Designing an antibody Fv against a bacterial UPF0175 family protein

Target sequence: MPLKKIELSFPSEVLEMLATTYQDNADVIKEAAVLELYREGKISSGKAAEMLGMDRFEFIKYAGKKGIPFIRITPEELEEEVRLLEKI

Starting Fv, with its heavy chain (HC) and light chain (LC) each numbered sequentially: VH: EVKLEESGGGLVQPGGSMKLSCAASGFTFSNSRMDWVRQSPEKGLEWVAEIYPKKLLRATNYAESVKGRFTISRDDSRSVVYLQMNNLKPEDTGIYYCTGDGQSYWGQGTTLTVSS VL: DIVLTQSPASLAVSLGQRATISCRASESVILDGISLMNWFQQKAGQPPKFLIYAASNLLSGVPARFSGSGSGTDFSLIIHPVEEDDTAVYFCQQEKSVTDTFGGGTKLEIK

All structures and binding effects described here came from computation rather than experiment.

1. The first trial combined HC E50Q and L56Y with LC D32F and I34F. HC Glu50 had formed a salt bridge with target Lys65, HC Leu56 lay against target Met54 and Tyr62, LC Asp32 bonded to target Ser45 and Arg56, and LC Ile34 touched target Phe57. Predicted binding was far weaker, so the starting design remained the parent sequence. No reliable complex emerged; lost charges or added bulk could have been responsible.

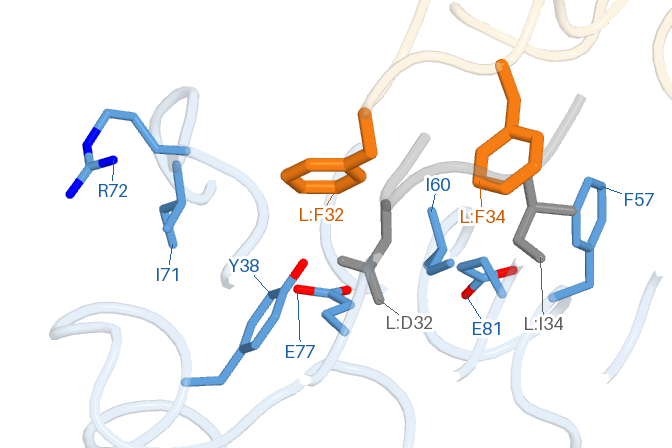
LC D32F and I34F near target Tyr38, Phe57 and Ile60, with old side chains gray, new ones orange and target residues blue. In every panel, a dashed line is a polar contact in that particular model; the description keeps to bonds found in a majority of the models.

2. HC L57K replaced a leucine resting on target Val28, while LC D32T removed the acid paired with target Arg56. The variant underperformed in silico and could not be placed with confidence. Either burying a lysine or losing the aspartate might explain this.

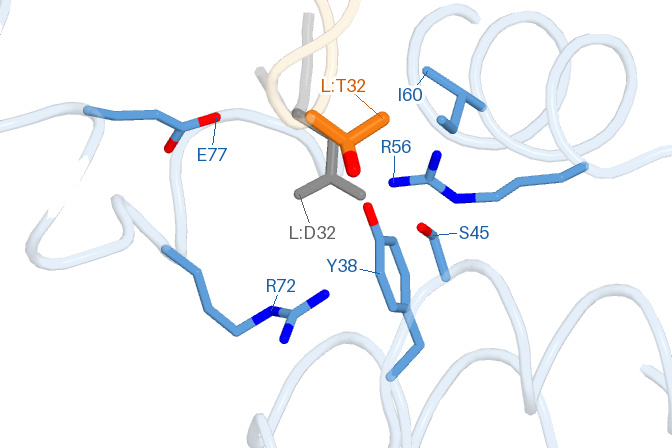
LC D32T, overlaid on the parent's pose, near target Ser45, Arg56 and Ile60.

3. LC L31Q altered a contact with target Ile60 and Pro69. It was predicted to be harmless, without improving on the parent sequence. The glutamine touched target Ile60 and Gly64, while LC Asp32 exchanged target Arg56 and Ile60 for Tyr38. Position 31 apparently did not require a hydrophobic side chain.

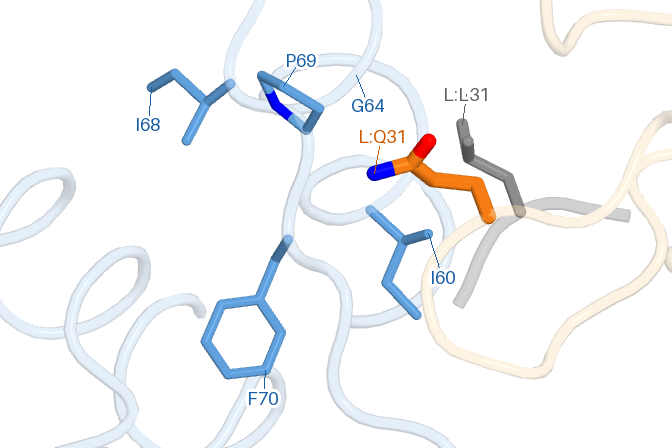
LC L31Q beside target Ile60, Gly64 and Pro69.

4. LC E95K reversed the charge of target Lys61's salt-bridge partner, and LC S97I changed a residue that grazed target Lys65. Together they were predicted to be very harmful. The binding geometry was uncertain, but repulsion between LC Lys95 and target Lys61 was a plausible cause.

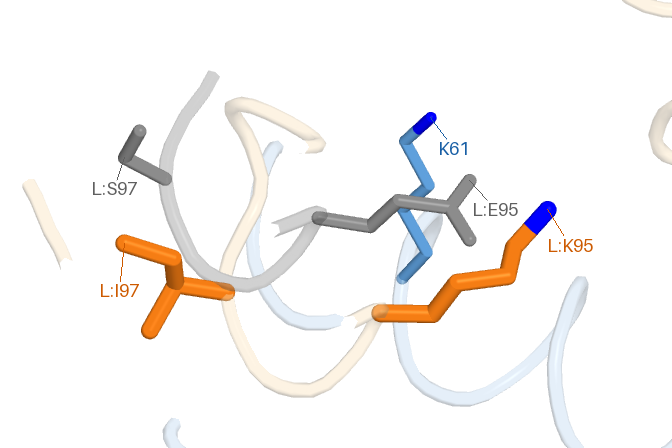
LC E95K and S97I with target Lys61.

5. LC S97D put an acid in place of that same serine at the edge of target Lys65. Predicted binding was essentially unchanged, and the parent sequence was kept. The aspartate stayed peripheral, probably too distant to pair usefully. LC Asp32 again lost its salt bridge to target Arg56 at no evident cost.

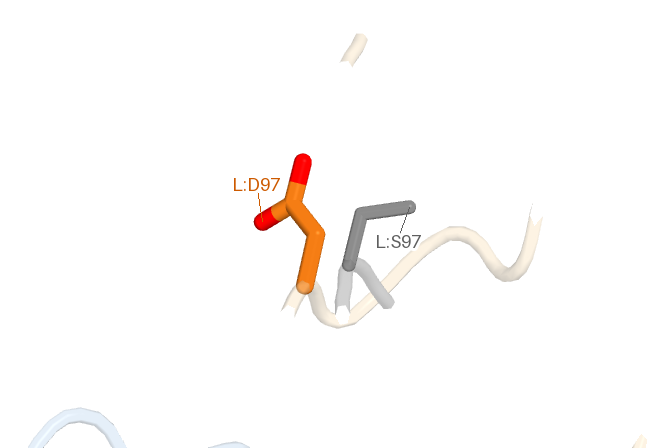
LC S97D, with no target residue near enough to draw.

6. HC K54L and L56I came with LC G33A and D100S. HC Lys54 had skirted target Asp24 and Asp27, HC Leu56 touched target Met54 and Tyr62, the LC Gly33 backbone hydrogen-bonded to target Glu77, and LC Asp100 grazed target Lys65. The set was predicted to weaken binding. Without a dependable structure, the removal of complementary charges was only one possible explanation.

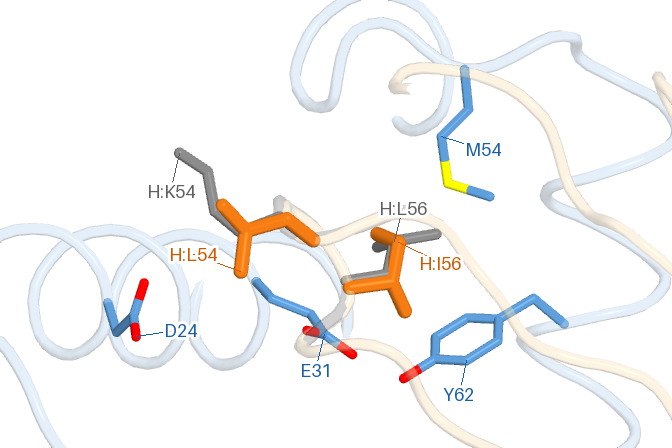
HC L56I and K54L near target Asp24, Met54 and Tyr62.

7. LC I34V trimmed a methyl group from a side chain lying against target Phe57. It outperformed the parent sequence in silico and was carried forward. The valine touched both Phe57 and Ile60 of the target. Elsewhere, HC Arg33 packed against target Glu58 and the LC Val98 backbone hydrogen-bonded to target Lys65, suggesting that the smaller residue let the Fv sit more snugly.

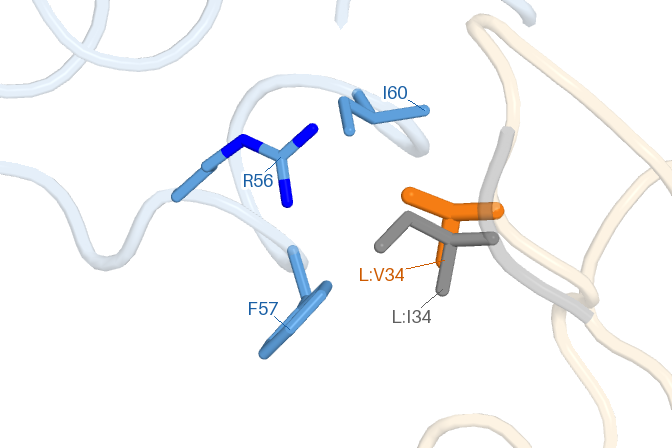
LC I34V beside target Arg56, Phe57 and Ile60.

8. HC K55Q changed a lysine hydrogen-bonded to the backbone of target Gly53, and LC D100W replaced an acid that now bridged target Lys61 and Lys65. Predicted binding was much weaker, with no trustworthy pose. Tryptophan could not offset those positive charges and may have crowded them, although the HC substitution could also have contributed.

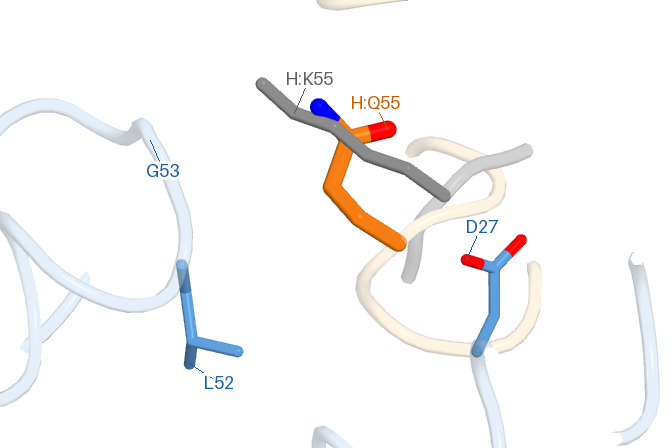
HC K55Q near target Asp27, Leu52 and Gly53.

9. LC L36T shortened a residue just reaching target Ile60 and Lys61, while LC E95F removed a salt bridge to that lysine. The pair was predicted to be harmful. The threonine made no lasting contact, the phenylalanine lay against target Lys61, and HC Lys54 lost a salt bridge with target Asp24. The ring apparently did not make up for these losses.

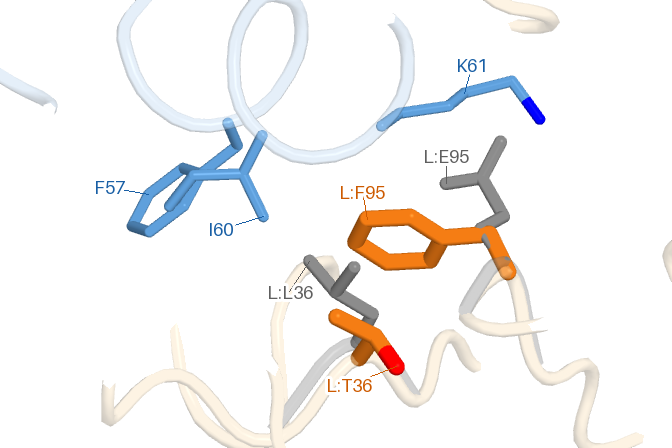
LC E95F and L36T near target Phe57, Ile60 and Lys61, with the parent overlaid on the new pose.

10. HC Y52W and K54R accompanied LC I30V and D32I. HC Tyr52 had touched target Glu58 and Tyr62, HC Lys54 paired with target Asp24, LC Ile30 brushed target Glu77, and LC Asp32 contacted target Ser45 and Ile60. The variant underperformed badly in silico, and its placement was unresolved. Isoleucine could not keep the aspartate's hydrogen bond to target Ser45, which may have mattered.

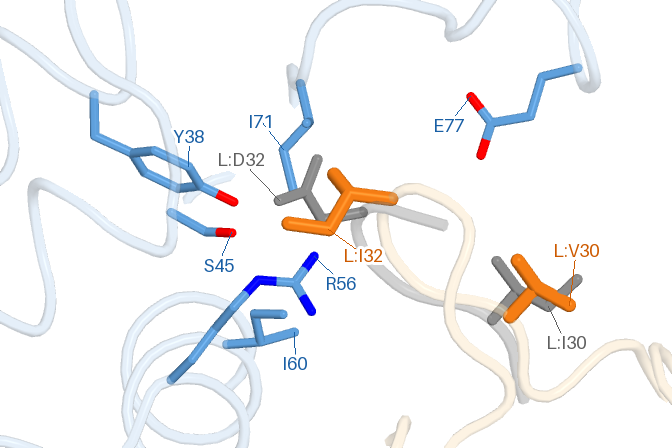
LC D32I and I30V, overlaid on the parent's pose, near target Ser45, Ile60 and Glu77.

11. HC Y52H was joined by LC L31R, Y53V and V98P. The old residues had contacted, respectively, target Glu58 and Tyr62, Ile60, Phe57, and Lys65. The combination was predicted to be neutral and was not adopted. HC His52 kept target Tyr62, LC Arg31 added target Gly64, LC Val53 stayed on target Phe57, and LC Pro98 retained the backbone hydrogen bond. Preserving most contacts probably explained the tolerance.

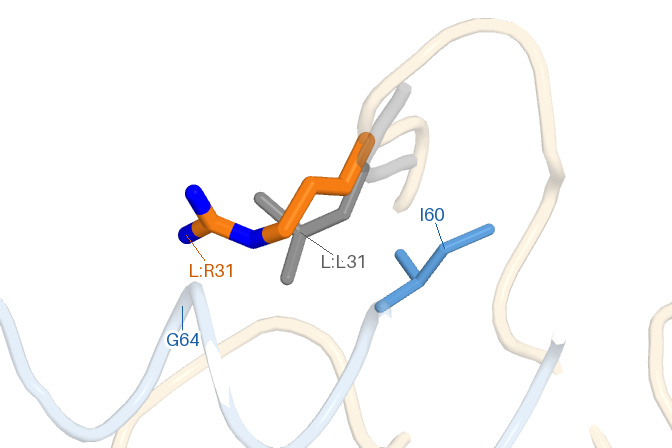
LC L31R beside target Ile60 and Gly64.

12. LC D32H replaced the aspartate contacting target Ser45 and Ile60, and LC N57Q lengthened a residue on the fringe of target Phe57. Predicted binding was weaker, and no convincing arrangement was found. Suspicion again fell on losing LC Asp32, though that change had never been made alone.

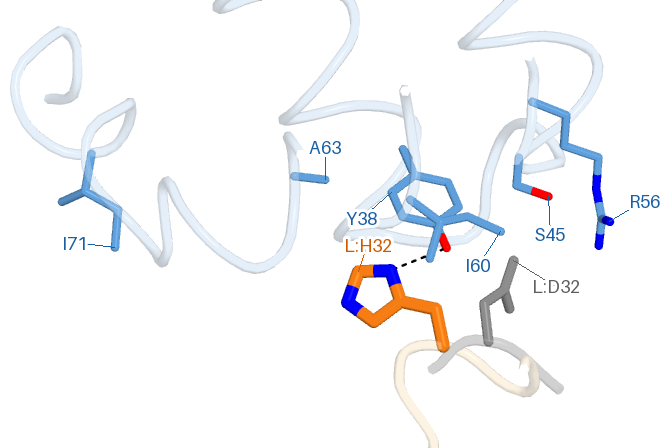
LC D32H near target Tyr38, Ser45, Arg56 and Ile60.

13. LC L36M changed the leucine that skimmed target Ile60 and Lys61, and LC Y53R changed a framework tyrosine resting on target Phe57. They were predicted to strengthen binding, and both entered the parent sequence. The methionine packed against target Ile60 and Lys61; the arginine stayed on target Phe57 and formed salt bridges with target Asp55 and Glu58. Longer reach and complementary charge could each have helped.

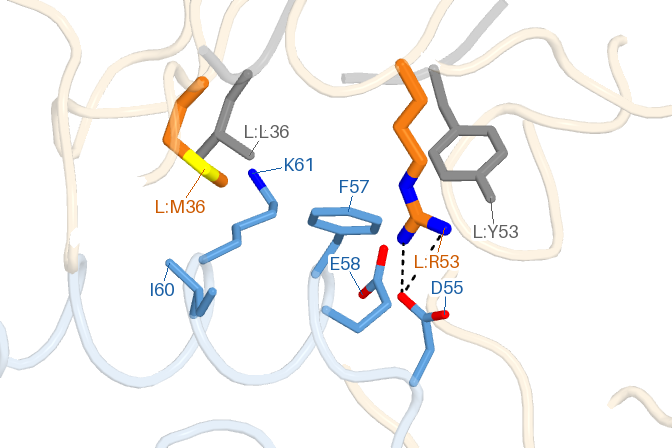
LC Y53R and L36M with target Asp55, Phe57, Glu58, Ile60 and Lys61.

14. HC R33K altered a salt-bridge partner of target Glu58, while LC V34W enlarged the residue on target Phe57 and Ile60. This variant underperformed in silico. Both new residues kept those partners, but LC Asp32 lost its hydrogen bond to target Ser45, and HC Glu50 and Asn61 stopped packing against target Lys65. The bulky tryptophan may have shifted the Fv.

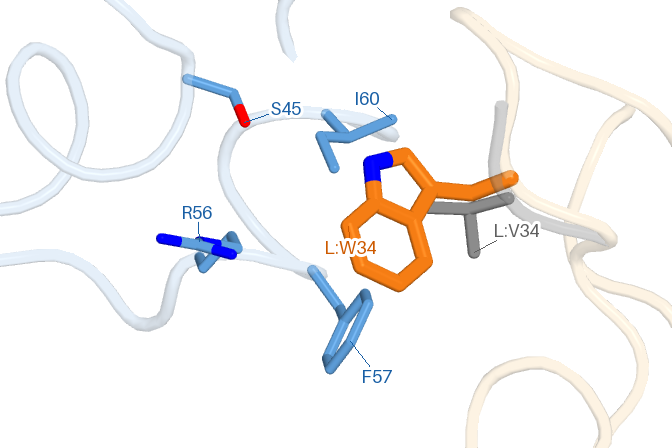
LC V34W near target Ser45, Arg56, Phe57 and Ile60.

15. HC K54L and A59L were tried with LC E27Q and I30L. HC Lys54 had paired with target Asp24, HC Ala59 grazed target Tyr62, and neither LC residue made a persistent contact. The substitutions were predicted to be harmful. HC Leu54 and Leu59 packed against target Asp24 and Tyr62 respectively, while LC Arg53 lost its link to target Glu58. The added packing seemed a poor exchange for salt bridges.

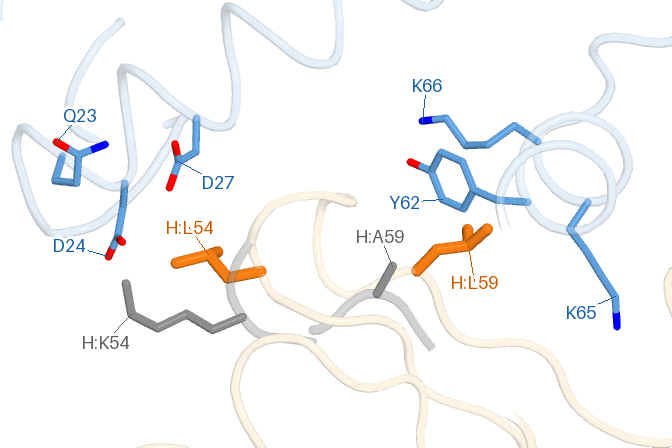
HC K54L and A59L near target Asp24, Asp27 and Tyr62.

16. HC L56T came with LC E95V, V98I and D100E. HC Leu56 had touched target Met54 and Tyr62, LC Glu95 paired with target Lys61, the LC Val98 backbone bonded to target Lys65, and LC Asp100 bridged both lysines. Predicted binding was stronger, making this the parent sequence. HC Thr56 kept its packing and added a backbone hydrogen bond with target Tyr62. LC Val95 touched target Phe57 and Lys61, while LC Ile98 and Glu100 kept the earlier bonds and also packed against target Lys65. No substitution could be credited alone, but the salt bridge from LC 95 appeared dispensable, perhaps because LC Glu100 still paired with target Lys61.

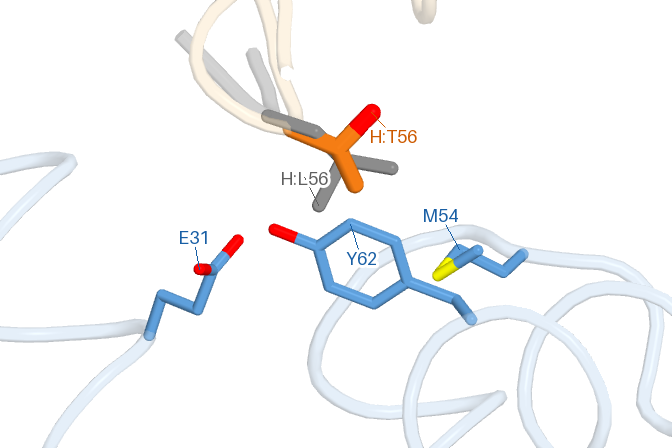
HC L56T near target Glu31, Met54 and Tyr62.

17. HC L57M replaced a leucine now touching target Asp27, Val28 and Glu31. It was predicted to make little difference and was not retained. Methionine lost target Glu31, and HC Lys54 lost a salt bridge with target Asp27, but the preserved hydrophobic contact with target Val28 may have sufficed.

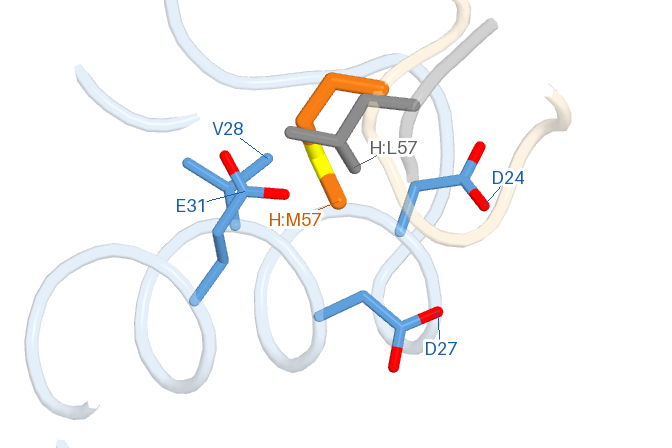
HC L57M near target Asp27, Val28 and Glu31.

18. HC Y52V was combined with LC L31M, D32W and R53N. HC Tyr52 had contacted target Lys61 and Tyr62, LC Leu31 touched target Ile60, LC Asp32 bonded to target Ser45 and Arg56, and LC Arg53 engaged target Asp55 and Phe57. The set was predicted to weaken binding sharply. No credible complex was obtained, possibly because several polar interactions were removed at once.

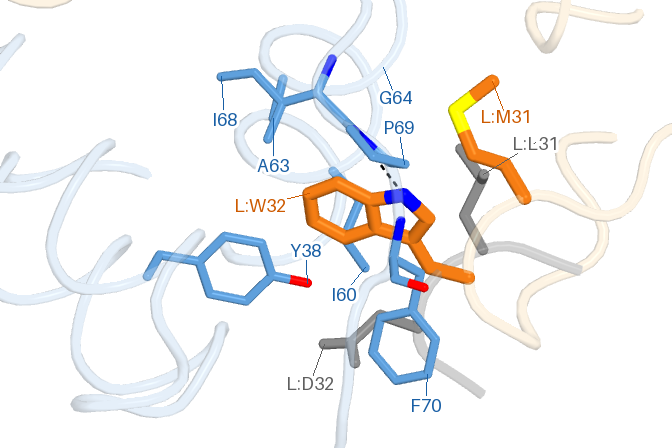
LC D32W and L31M near target Tyr38, Ile60 and Gly64.

The best design was therefore that of trial 16, carrying HC L56T and LC I34V, L36M, Y53R, E95V, V98I and D100E. It far outperformed the starting Fv in silico, although confidence in its modelled interface was only moderate.

Final sequence: VH: EVKLEESGGGLVQPGGSMKLSCAASGFTFSNSRMDWVRQSPEKGLEWVAEIYPKKTLRATNYAESVKGRFTISRDDSRSVVYLQMNNLKPEDTGIYYCTGDGQSYWGQGTTLTVSS VL: DIVLTQSPASLAVSLGQRATISCRASESVILDGVSMMNWFQQKAGQPPKFLIRAASNLLSGVPARFSGSGSGTDFSLIIHPVEEDDTAVYFCQQVKSITETFGGGTKLEIK

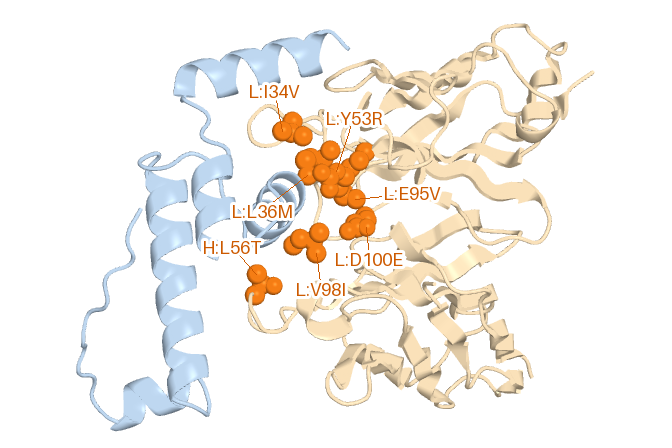
The final complex, with the target pale blue, the Fv pale orange and side chains that differ from the start as orange spheres.

The predictions favored hydrophobic packing around target Phe57, Ile60 and Lys61, using compact valines at LC 34 and 95 and a flexible methionine at LC 36. Only the valine at LC 34 had been shown to help by itself. Around this patch they favored complementary charges: acids at HC 50 and LC 100 for target Lys61 and Lys65, aspartate at LC 32 for target Ser45 and Arg56, arginines at LC 53 and HC 33 for target Asp55 and Glu58, and lysine at HC 54 for target Asp24 and Asp27. Target Tyr62 suited an aromatic ring at HC 52 and threonine at HC 56, while target Val28 suited leucine or methionine at HC 57.

LC 31 and 97 tolerated polar replacements. The predictions disfavored aromatic bulk at LC 34, lysine or phenylalanine at LC 95, and loss of the acid at LC 32 or 100, though each of these warnings came from variants with several substitutions.